Mutating a minibinder against a phage tail assembly chaperone-like protein

The starting design is a helical minibinder of 78 residues that lays its second and third helices against the target, a phage tail assembly chaperone-like domain-containing protein from Microvirgula aerodenitrificans.

Target sequence: MFYGTCDDDADTDIPGVLGVLTAEEHASAEVAEMEARDAAAARVVRMQRDALIAATDYLLMPDYPIGAEGLAAVRAYRQALRDVPLQAGFPQAIDWPMSPIITE

Starting binder: MYKEILRRGLEEMKEAKTKKEMHKATNSFNNAAMASPGLSLSEMELANELFMELMMIIMDPGSSPQDAYDTFLRRLNQ

Here is the predicted structure of the unmutated complex.
């Protein structure tokens, strides 16, 4: 047996008014879902940025023999990562910096 | 759809011959995933996991484009 999911209090006497509220509720839900996806993408990109920074931490250890030029490259990479949220395309069109460990 | 994004990433990575090209393919994949209105939040998390796997492969001096291609293929077949 079905319950009426559209209750008659949605009703009924002023359909245009109730229809407007129903349409507004649909539009609000769609906006909320879109905002949640945008916020999730931004959160994911910030987590990716943080993980990539952390992956370079061993290069900054006092005993690691990276040299002055290597250290400058690692610092520049980490700064470029910190600046990712400032890119105009954030969070959907990011230009991720290349790791300083990669030799061409 | 997430599988189509994966398939396109796999094809771009197939053509990569250098770490720079591997990086470009990885970057393009992640952007496609983050920009897609059709991905669920769980699919975004899967894309995140693959992105991080690929970036760690790229950072490994001993890795090759084949390693990244195999990773994409494994994820497509899950």
């Amino acid at each position: 047996m079905f319950y009426g999911t559209c209750d008659d209090d949605a009703d009924t006497d002023i359909p245009g008014v109730l229809g407007v509220l129903t349409a507004e509720e649909h539009a609000s839900a769609e906006v909320a879902e879109m905002e949640a996806r945008d916020a999730a993408a931004a959160r994911v990109v910030r987590m990716q940025r943080d993980a990539l920074i952390a992956a370079t931490d061993y290069l900054l250890m006092p005993d690691y023999p990276i040299g002055a030029e290597g250290l400058a490259a690692v610092r520049a990479y980490r700064q470029a990562l910190r600046d990712v949220p400032l890119q105009a395309g954030f969070p959907q069109a990011i230009d991720w910096p290349m790791s300083p460990i990669i030799t061409e | 759809m997430y599988k189509e994004i994966l398939r396109r990433g796999l094809e771009e990575m197939k053509e990569a011959k250098t770490k720079k090209e591997m990086h470009k393919a990885t970057n393009s994949f992640n952007n496609a995933a983050m920009a897609s209105p059709g991905l669920s939040l769980s699919e975004m998390e899967l894309a995140n996991e693959l992105f991080m796997e690929l970036m760690m492969i790229i950072m490994d001096p001993g890795s090759s484009p084949q390693d990244a291609y195999d990773t994409f293929l494994r994820r497509l077949n899950q």

The binder's second helix runs mostly along the target's C-terminal loop, around Gln92 to Ile102, while the third lies mainly on the target helix spanning Ala40 to Ala55. All structures and outcomes here are computed predictions, not measurements. Each variant is compared with the template, the best design up to that point.

Q: What happens on mutating the binder's methionine 34 to leucine and glutamate 49 to tyrosine?

A: The modelled interface deteriorates. Met34, in the second helix, rests against target Ala41, Val44 and Val45, and the shorter leucine loses Val45. Position 49, in the third helix, has no lasting contact before or after. Reduced nonpolar packing may contribute, but the mutations cannot be judged separately here.

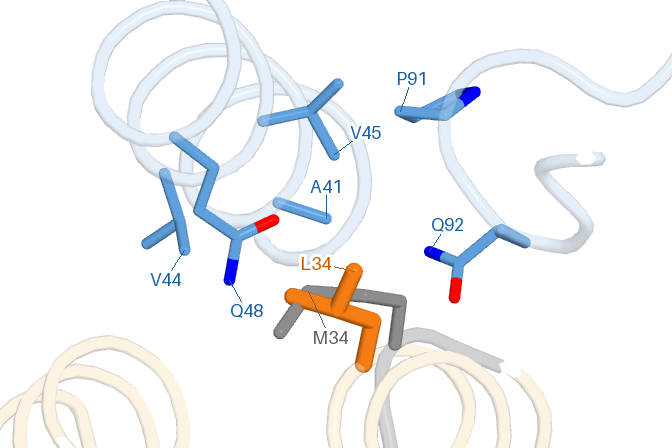
Methionine 34 to leucine near target Ala41, Val44 and Val45, with the old side chain gray, the new one orange and target residues blue. Only one of the repeated predictions is pictured each time, with dashes for its possible hydrogen bonds; some don't hold up in repeat predictions, and the text doesn't count them.

Q: How does the binder fare with asparagine 27 to proline, in the second helix?

A: This is predicted to be severely damaging. Asn27 hydrogen-bonds to the backbone of target Ile94 and Trp96, whereas proline only leans on Trp96. The binder's His23 also loses its bond to Trp96. Proline lacks a backbone amide hydrogen, so it probably disturbs the helix as well.

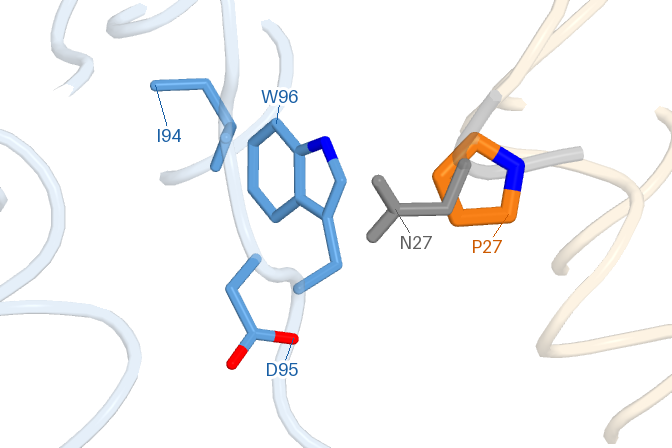
Asparagine 27 to proline, beside target Ile94, Asp95 and Trp96.

Q: What about lysine 19 to arginine with leucine 39 to tyrosine?

A: The pair is predicted to be tolerated, and the template stays. Lys19, in the second helix, lies against target Ile102, while arginine only grazes Met98. Leu39, in a loop, brushes target Arg37, and tyrosine finds no regular partner. Both original side chains appear peripheral.

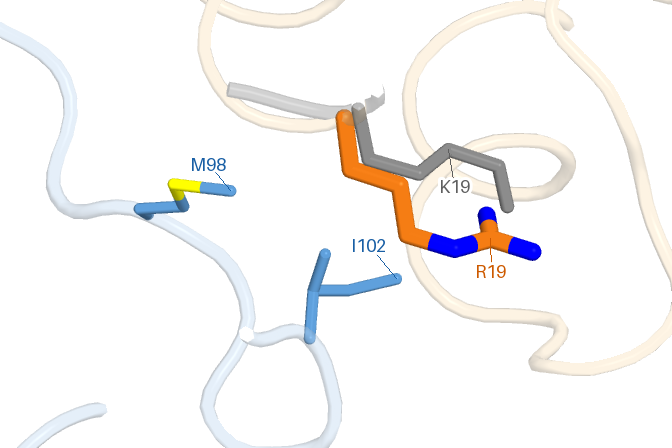
Lysine 19 to arginine, near target Met98 and Ile102.

Q: What follows from methionine 34 to glutamate and phenylalanine 51 to asparagine?

A: The modelled interface deteriorates sharply. Glutamate leaves target Ala41, Val44 and Val45 for Gln92. Phe51, in the third helix, sits against target Gln48, Leu52 and Trp96, but asparagine scarcely reaches Gln48 and Trp96. Both mutations put polar groups on a largely nonpolar surface, and either could explain the loss.

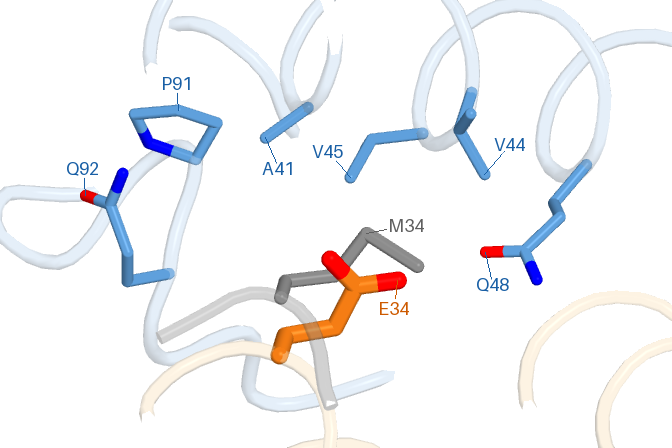
Methionine 34 to glutamate, with target Ala41, Val44, Val45 and Gln92.

Q: How does proline 61 to arginine, in the loop after the third helix, turn out?

A: It is predicted to be damaging. Proline just brushes target Ile101, whereas arginine hydrogen-bonds to the backbone of target Ala55 and lies against Tyr58. These added contacts do not explain the decline.

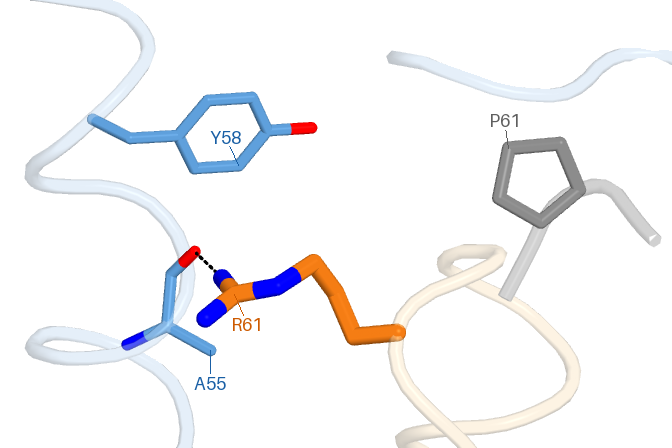
Proline 61 to arginine near target Ala55 and Tyr58, with the old binder laid onto the new pose.

Q: What does asparagine 48 to glycine do in the third helix?

A: The modelled interface improves, and this variant becomes the template. Asn48 touches target Val44 and hydrogen-bonds to target Gln48. Glycine bonds to that glutamine through its backbone instead. The binder's Met56 gains target Ala51, although Phe51 loses target Leu52. Removing the side chain may let the helices settle together more comfortably.

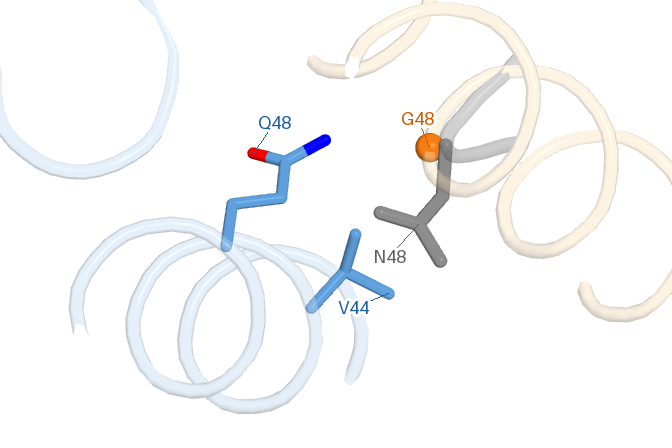
Asparagine 48 to glycine, facing target Val44 and Gln48.

Q: What is the effect of asparagine 27 to leucine?

A: The mutation is predicted to be damaging. Leucine is similar in size and still meets target Trp96, but it cannot hydrogen-bond to the loop backbone. The binder's His23 also loses hold of Trp96, suggesting that the disturbance spreads along the helix.

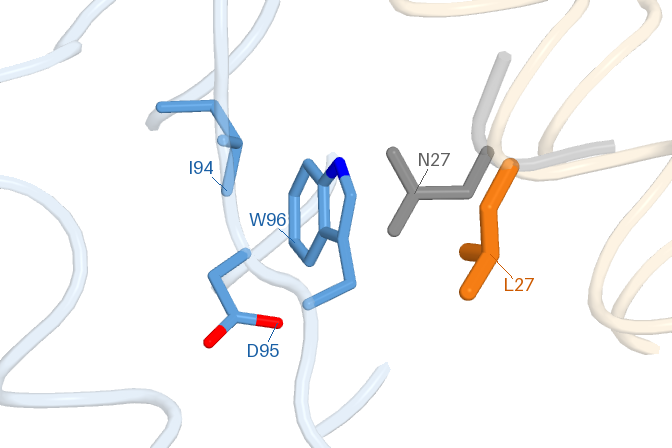
Asparagine 27 to leucine, beside target Ile94, Asp95 and Trp96.

Q: What comes of isoleucine 58 to leucine together with proline 61 to tyrosine?

A: The pair is predicted to be advantageous and joins Gly48 in the template. Leu58, in the third helix, keeps isoleucine's contact with target Ile102. Tyr61 gives up proline's contact with target Ile101 and has no steady partner. The binder's Met59 picks up Ile101, and Lys20 forms a backbone-to-backbone hydrogen bond with target Glu104. The target's tail may be better seated, though neither mutation alone can take credit.

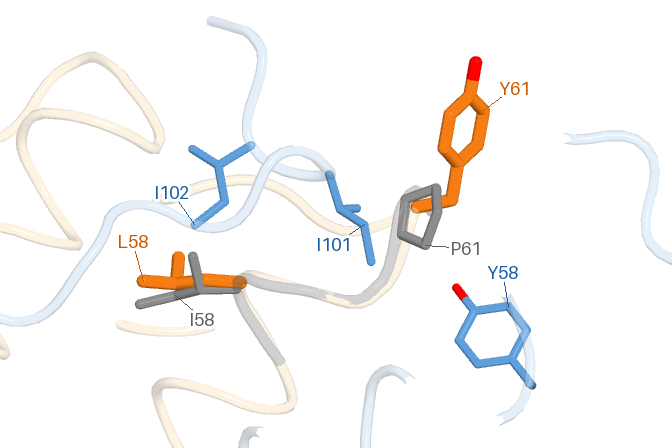
Proline 61 to tyrosine and isoleucine 58 to leucine, with target Tyr58, Ile101 and Ile102.

Q: And asparagine 27 to glutamine with methionine 52 to isoleucine?

A: The modelled interface holds level, so the template is kept. Glutamine retains the hydrogen bond to target Trp96 and touches Asp95, but loses the bond to Ile94. In the third helix, Ile52 keeps target Gln48 and Ala51 while trading Leu52 for Met47. Each replacement preserves the original's general chemistry, which may be enough.

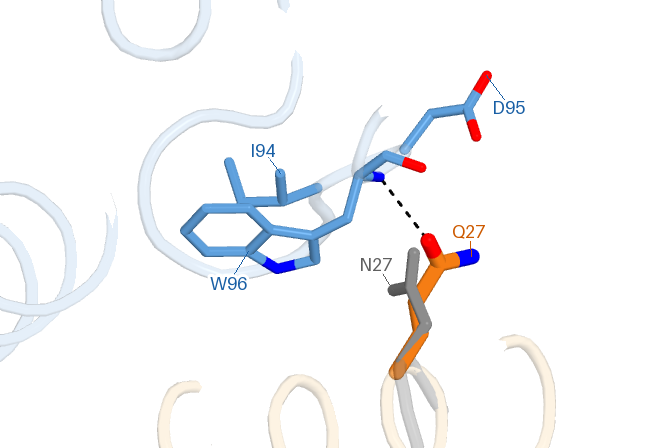
Asparagine 27 to glutamine, beside target Ile94, Asp95 and Trp96.

Q: What happens with histidine 23 to threonine and asparagine 27 to phenylalanine?

A: This combination is predicted to be tolerated, and is not carried forward. Thr23 keeps target Met98 and gains Ile102 but leaves Trp96, against which Phe27 rests. Neither hydrogen-bonds to the loop as the originals do. Aromatic packing and new contacts elsewhere, such as the binder's Lys24 on target Met98, may compensate. The lost bonds therefore seem replaceable in some settings.

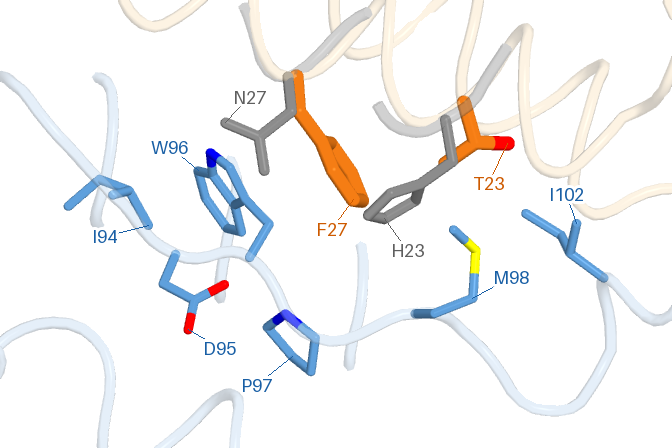
Histidine 23 to threonine and asparagine 27 to phenylalanine, along target Ile94 to Met98 and Ile102.

Q: How do asparagine 31 to threonine and methionine 44 to serine fare?

A: Together they are predicted to be highly damaging. Asn31, in the second helix, fits against target Gln92, Ala93 and Ile94 and hydrogen-bonds to the Ile94 backbone. Threonine keeps only Ala93. In the third helix, serine loses Met44's packing on target Ala40 and Ala41. Both faces of the site lose contact, so the cause could be shared.

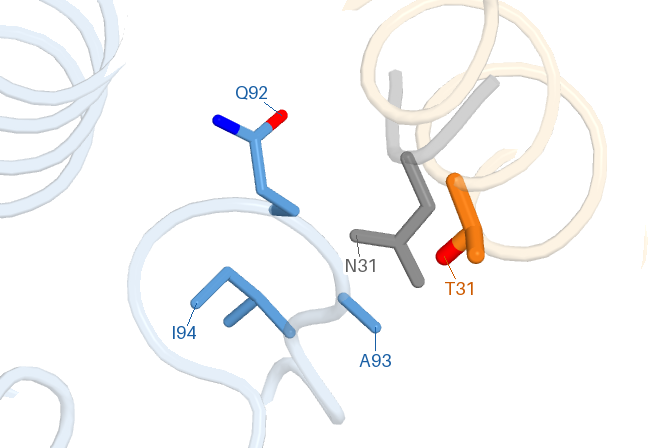
Asparagine 31 to threonine, with target Gln92, Ala93 and Ile94.

Q: What about asparagine 31 to glutamine?

A: The modelled interface deteriorates greatly. Glutamine carries the same amide on a longer side chain, yet it misses the bond to target Ile94 and touches only Ala93. The binder's His23 loses its bond to target Trp96 too. This position appears to need asparagine's exact reach.

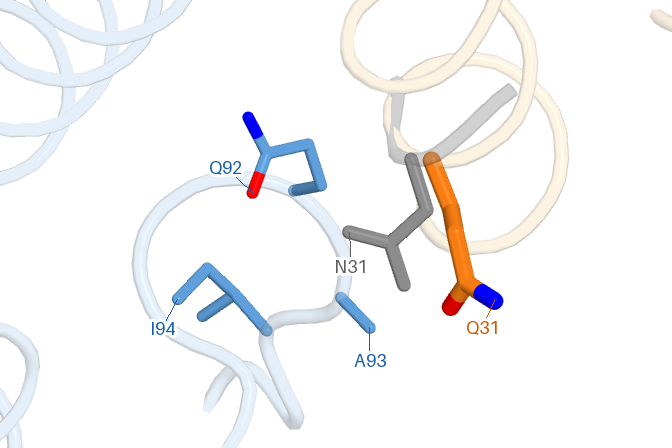
Asparagine 31 to glutamine, with target Gln92, Ala93 and Ile94.

Q: What results from lysine 19 to glutamine and methionine 34 to valine?

A: The predicted damage is large. Position 19 swaps glancing contacts with target Ile102 and Glu104 for one with Met98. Val34 reaches target Ala41 but not Val44 or Val45. Valine is probably too short for this patch, although the other mutation may contribute.

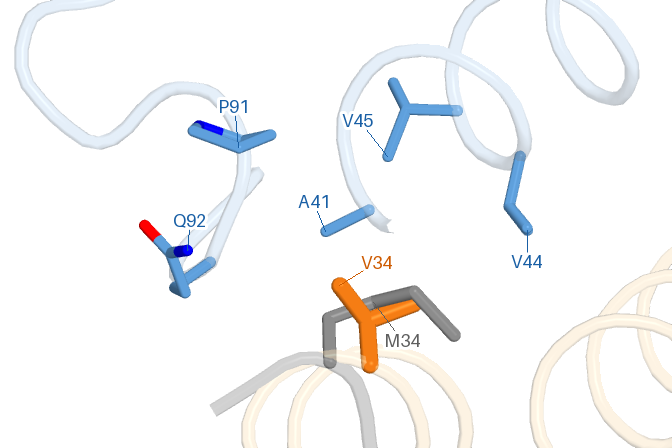
Methionine 34 to valine, near target Ala41, Val44 and Val45.

Q: What does methionine 34 to glutamine do?

A: Here the modelled interface deteriorates steeply. Glutamine is nearly as long as methionine, but it only skims target Ala41, Val44 and Gln92 and loses Val45. Length alone seems insufficient, since a polar amide is a poor match for alanine and valine.

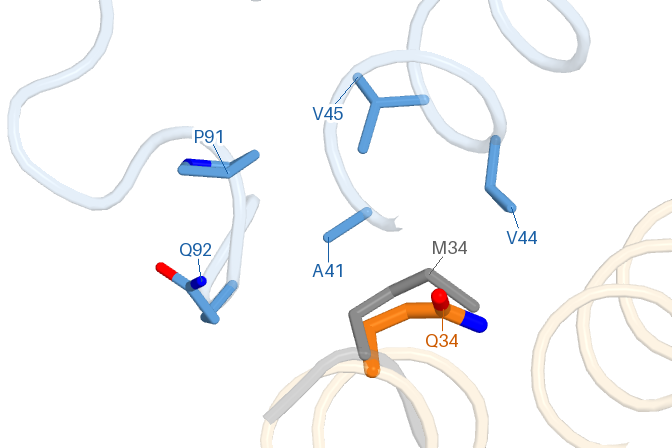
Methionine 34 to glutamine, near target Ala41, Val44, Val45 and Gln92.

Q: How does glutamate 45 to methionine, in the third helix, turn out?

A: It is predicted to be very damaging. In the template, Glu45 forms a salt bridge with target Arg43, while uncharged methionine merely brushes target Val44. The binder's Thr18 and Lys20 also lose contacts with the target's tail. Because the bridge vanishes without harm in the Gln27 and Ile52 variant, its loss is probably only part of the explanation.

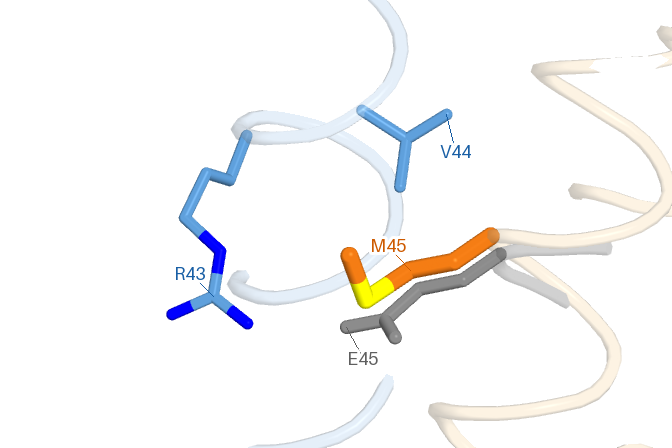
Glutamate 45 to methionine, beside target Arg43 and Val44.

Q: What is the effect of glycine 48 to serine?

A: The modelled interface deteriorates. Serine still hydrogen-bonds to target Gln48, and the binder's Met59 gains target Leu52 and Tyr77. However, the salt bridge to target Arg43 and some contacts with the tail disappear. As both asparagine and serine fare worse than glycine, even a small side chain may shift the fit here.

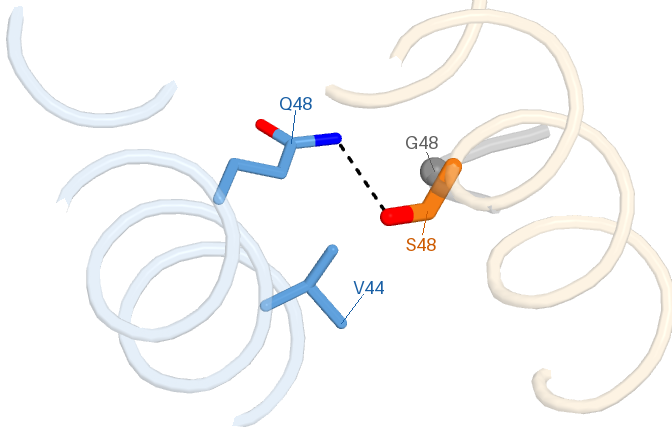
Glycine 48 to serine, facing target Val44 and Gln48.

Q: What about methionine 34 to leucine on its own?

A: It is predicted to be tolerated, and the template keeps methionine. Leucine now covers target Ala41, Val44 and Val45 and also touches Gln92, so a sufficiently large nonpolar side chain seems to serve. The earlier decline with leucine could reflect the accompanying Tyr49 or the different template.

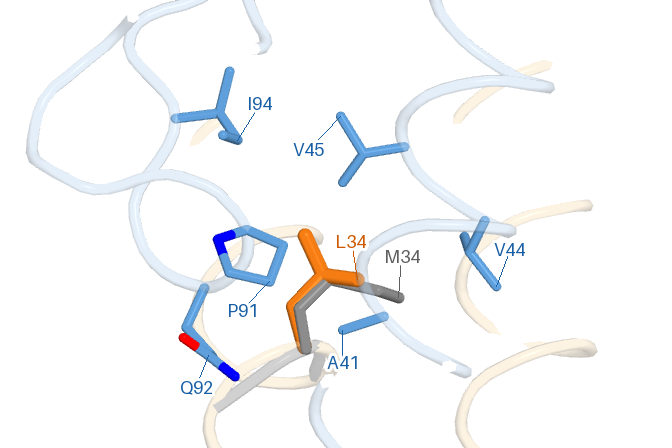
Methionine 34 to leucine, with target Ala41, Val44, Val45 and Gln92.

The best design carries asparagine 48 to glycine, isoleucine 58 to leucine and proline 61 to tyrosine. Its modelled interface is far better than the starting one and is predicted with confidence.

Final binder: MYKEILRRGLEEMKEAKTKKEMHKATNSFNNAAMASPGLSLSEMELAGELFMELMMILMDYGSSPQDAYDTFLRRLNQ

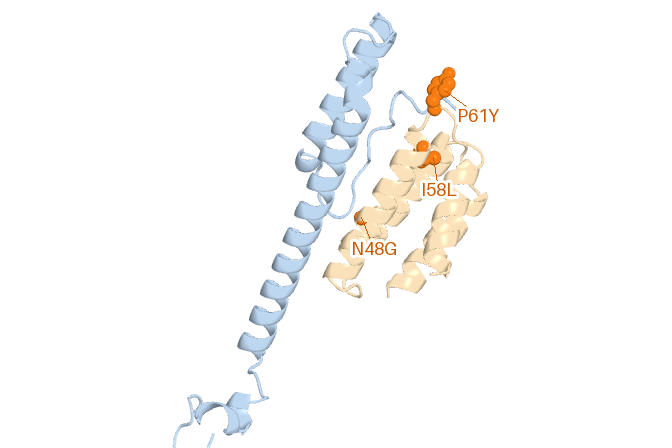
The final complex, with the target pale blue, the binder pale orange and side chains that differ from the start as orange spheres.

Along the target's helix, the predictions favor methionine or leucine at binder position 34 to cover target Ala41, Val44 and Val45, glycine at binder position 48 facing target Gln48, and glutamate at binder position 45 opposite target Arg43. The binder's Phe51 and Met44 supply nonpolar packing that seems worth keeping, though each is changed only alongside another mutation.

Along the target's loop, they favor asparagine at binder position 31 to bond with the backbone of target Ile94. The binder's His23 and Asn27 suit target Trp96, although some paired replacements do about as well, and Leu58 with Tyr61 is favored as a pair near the target's tail. In the binder, the predictions argue against polar or short side chains at 34, glutamine at 31, proline or leucine at 27, methionine at 45, serine or asparagine at 48, and arginine at 61.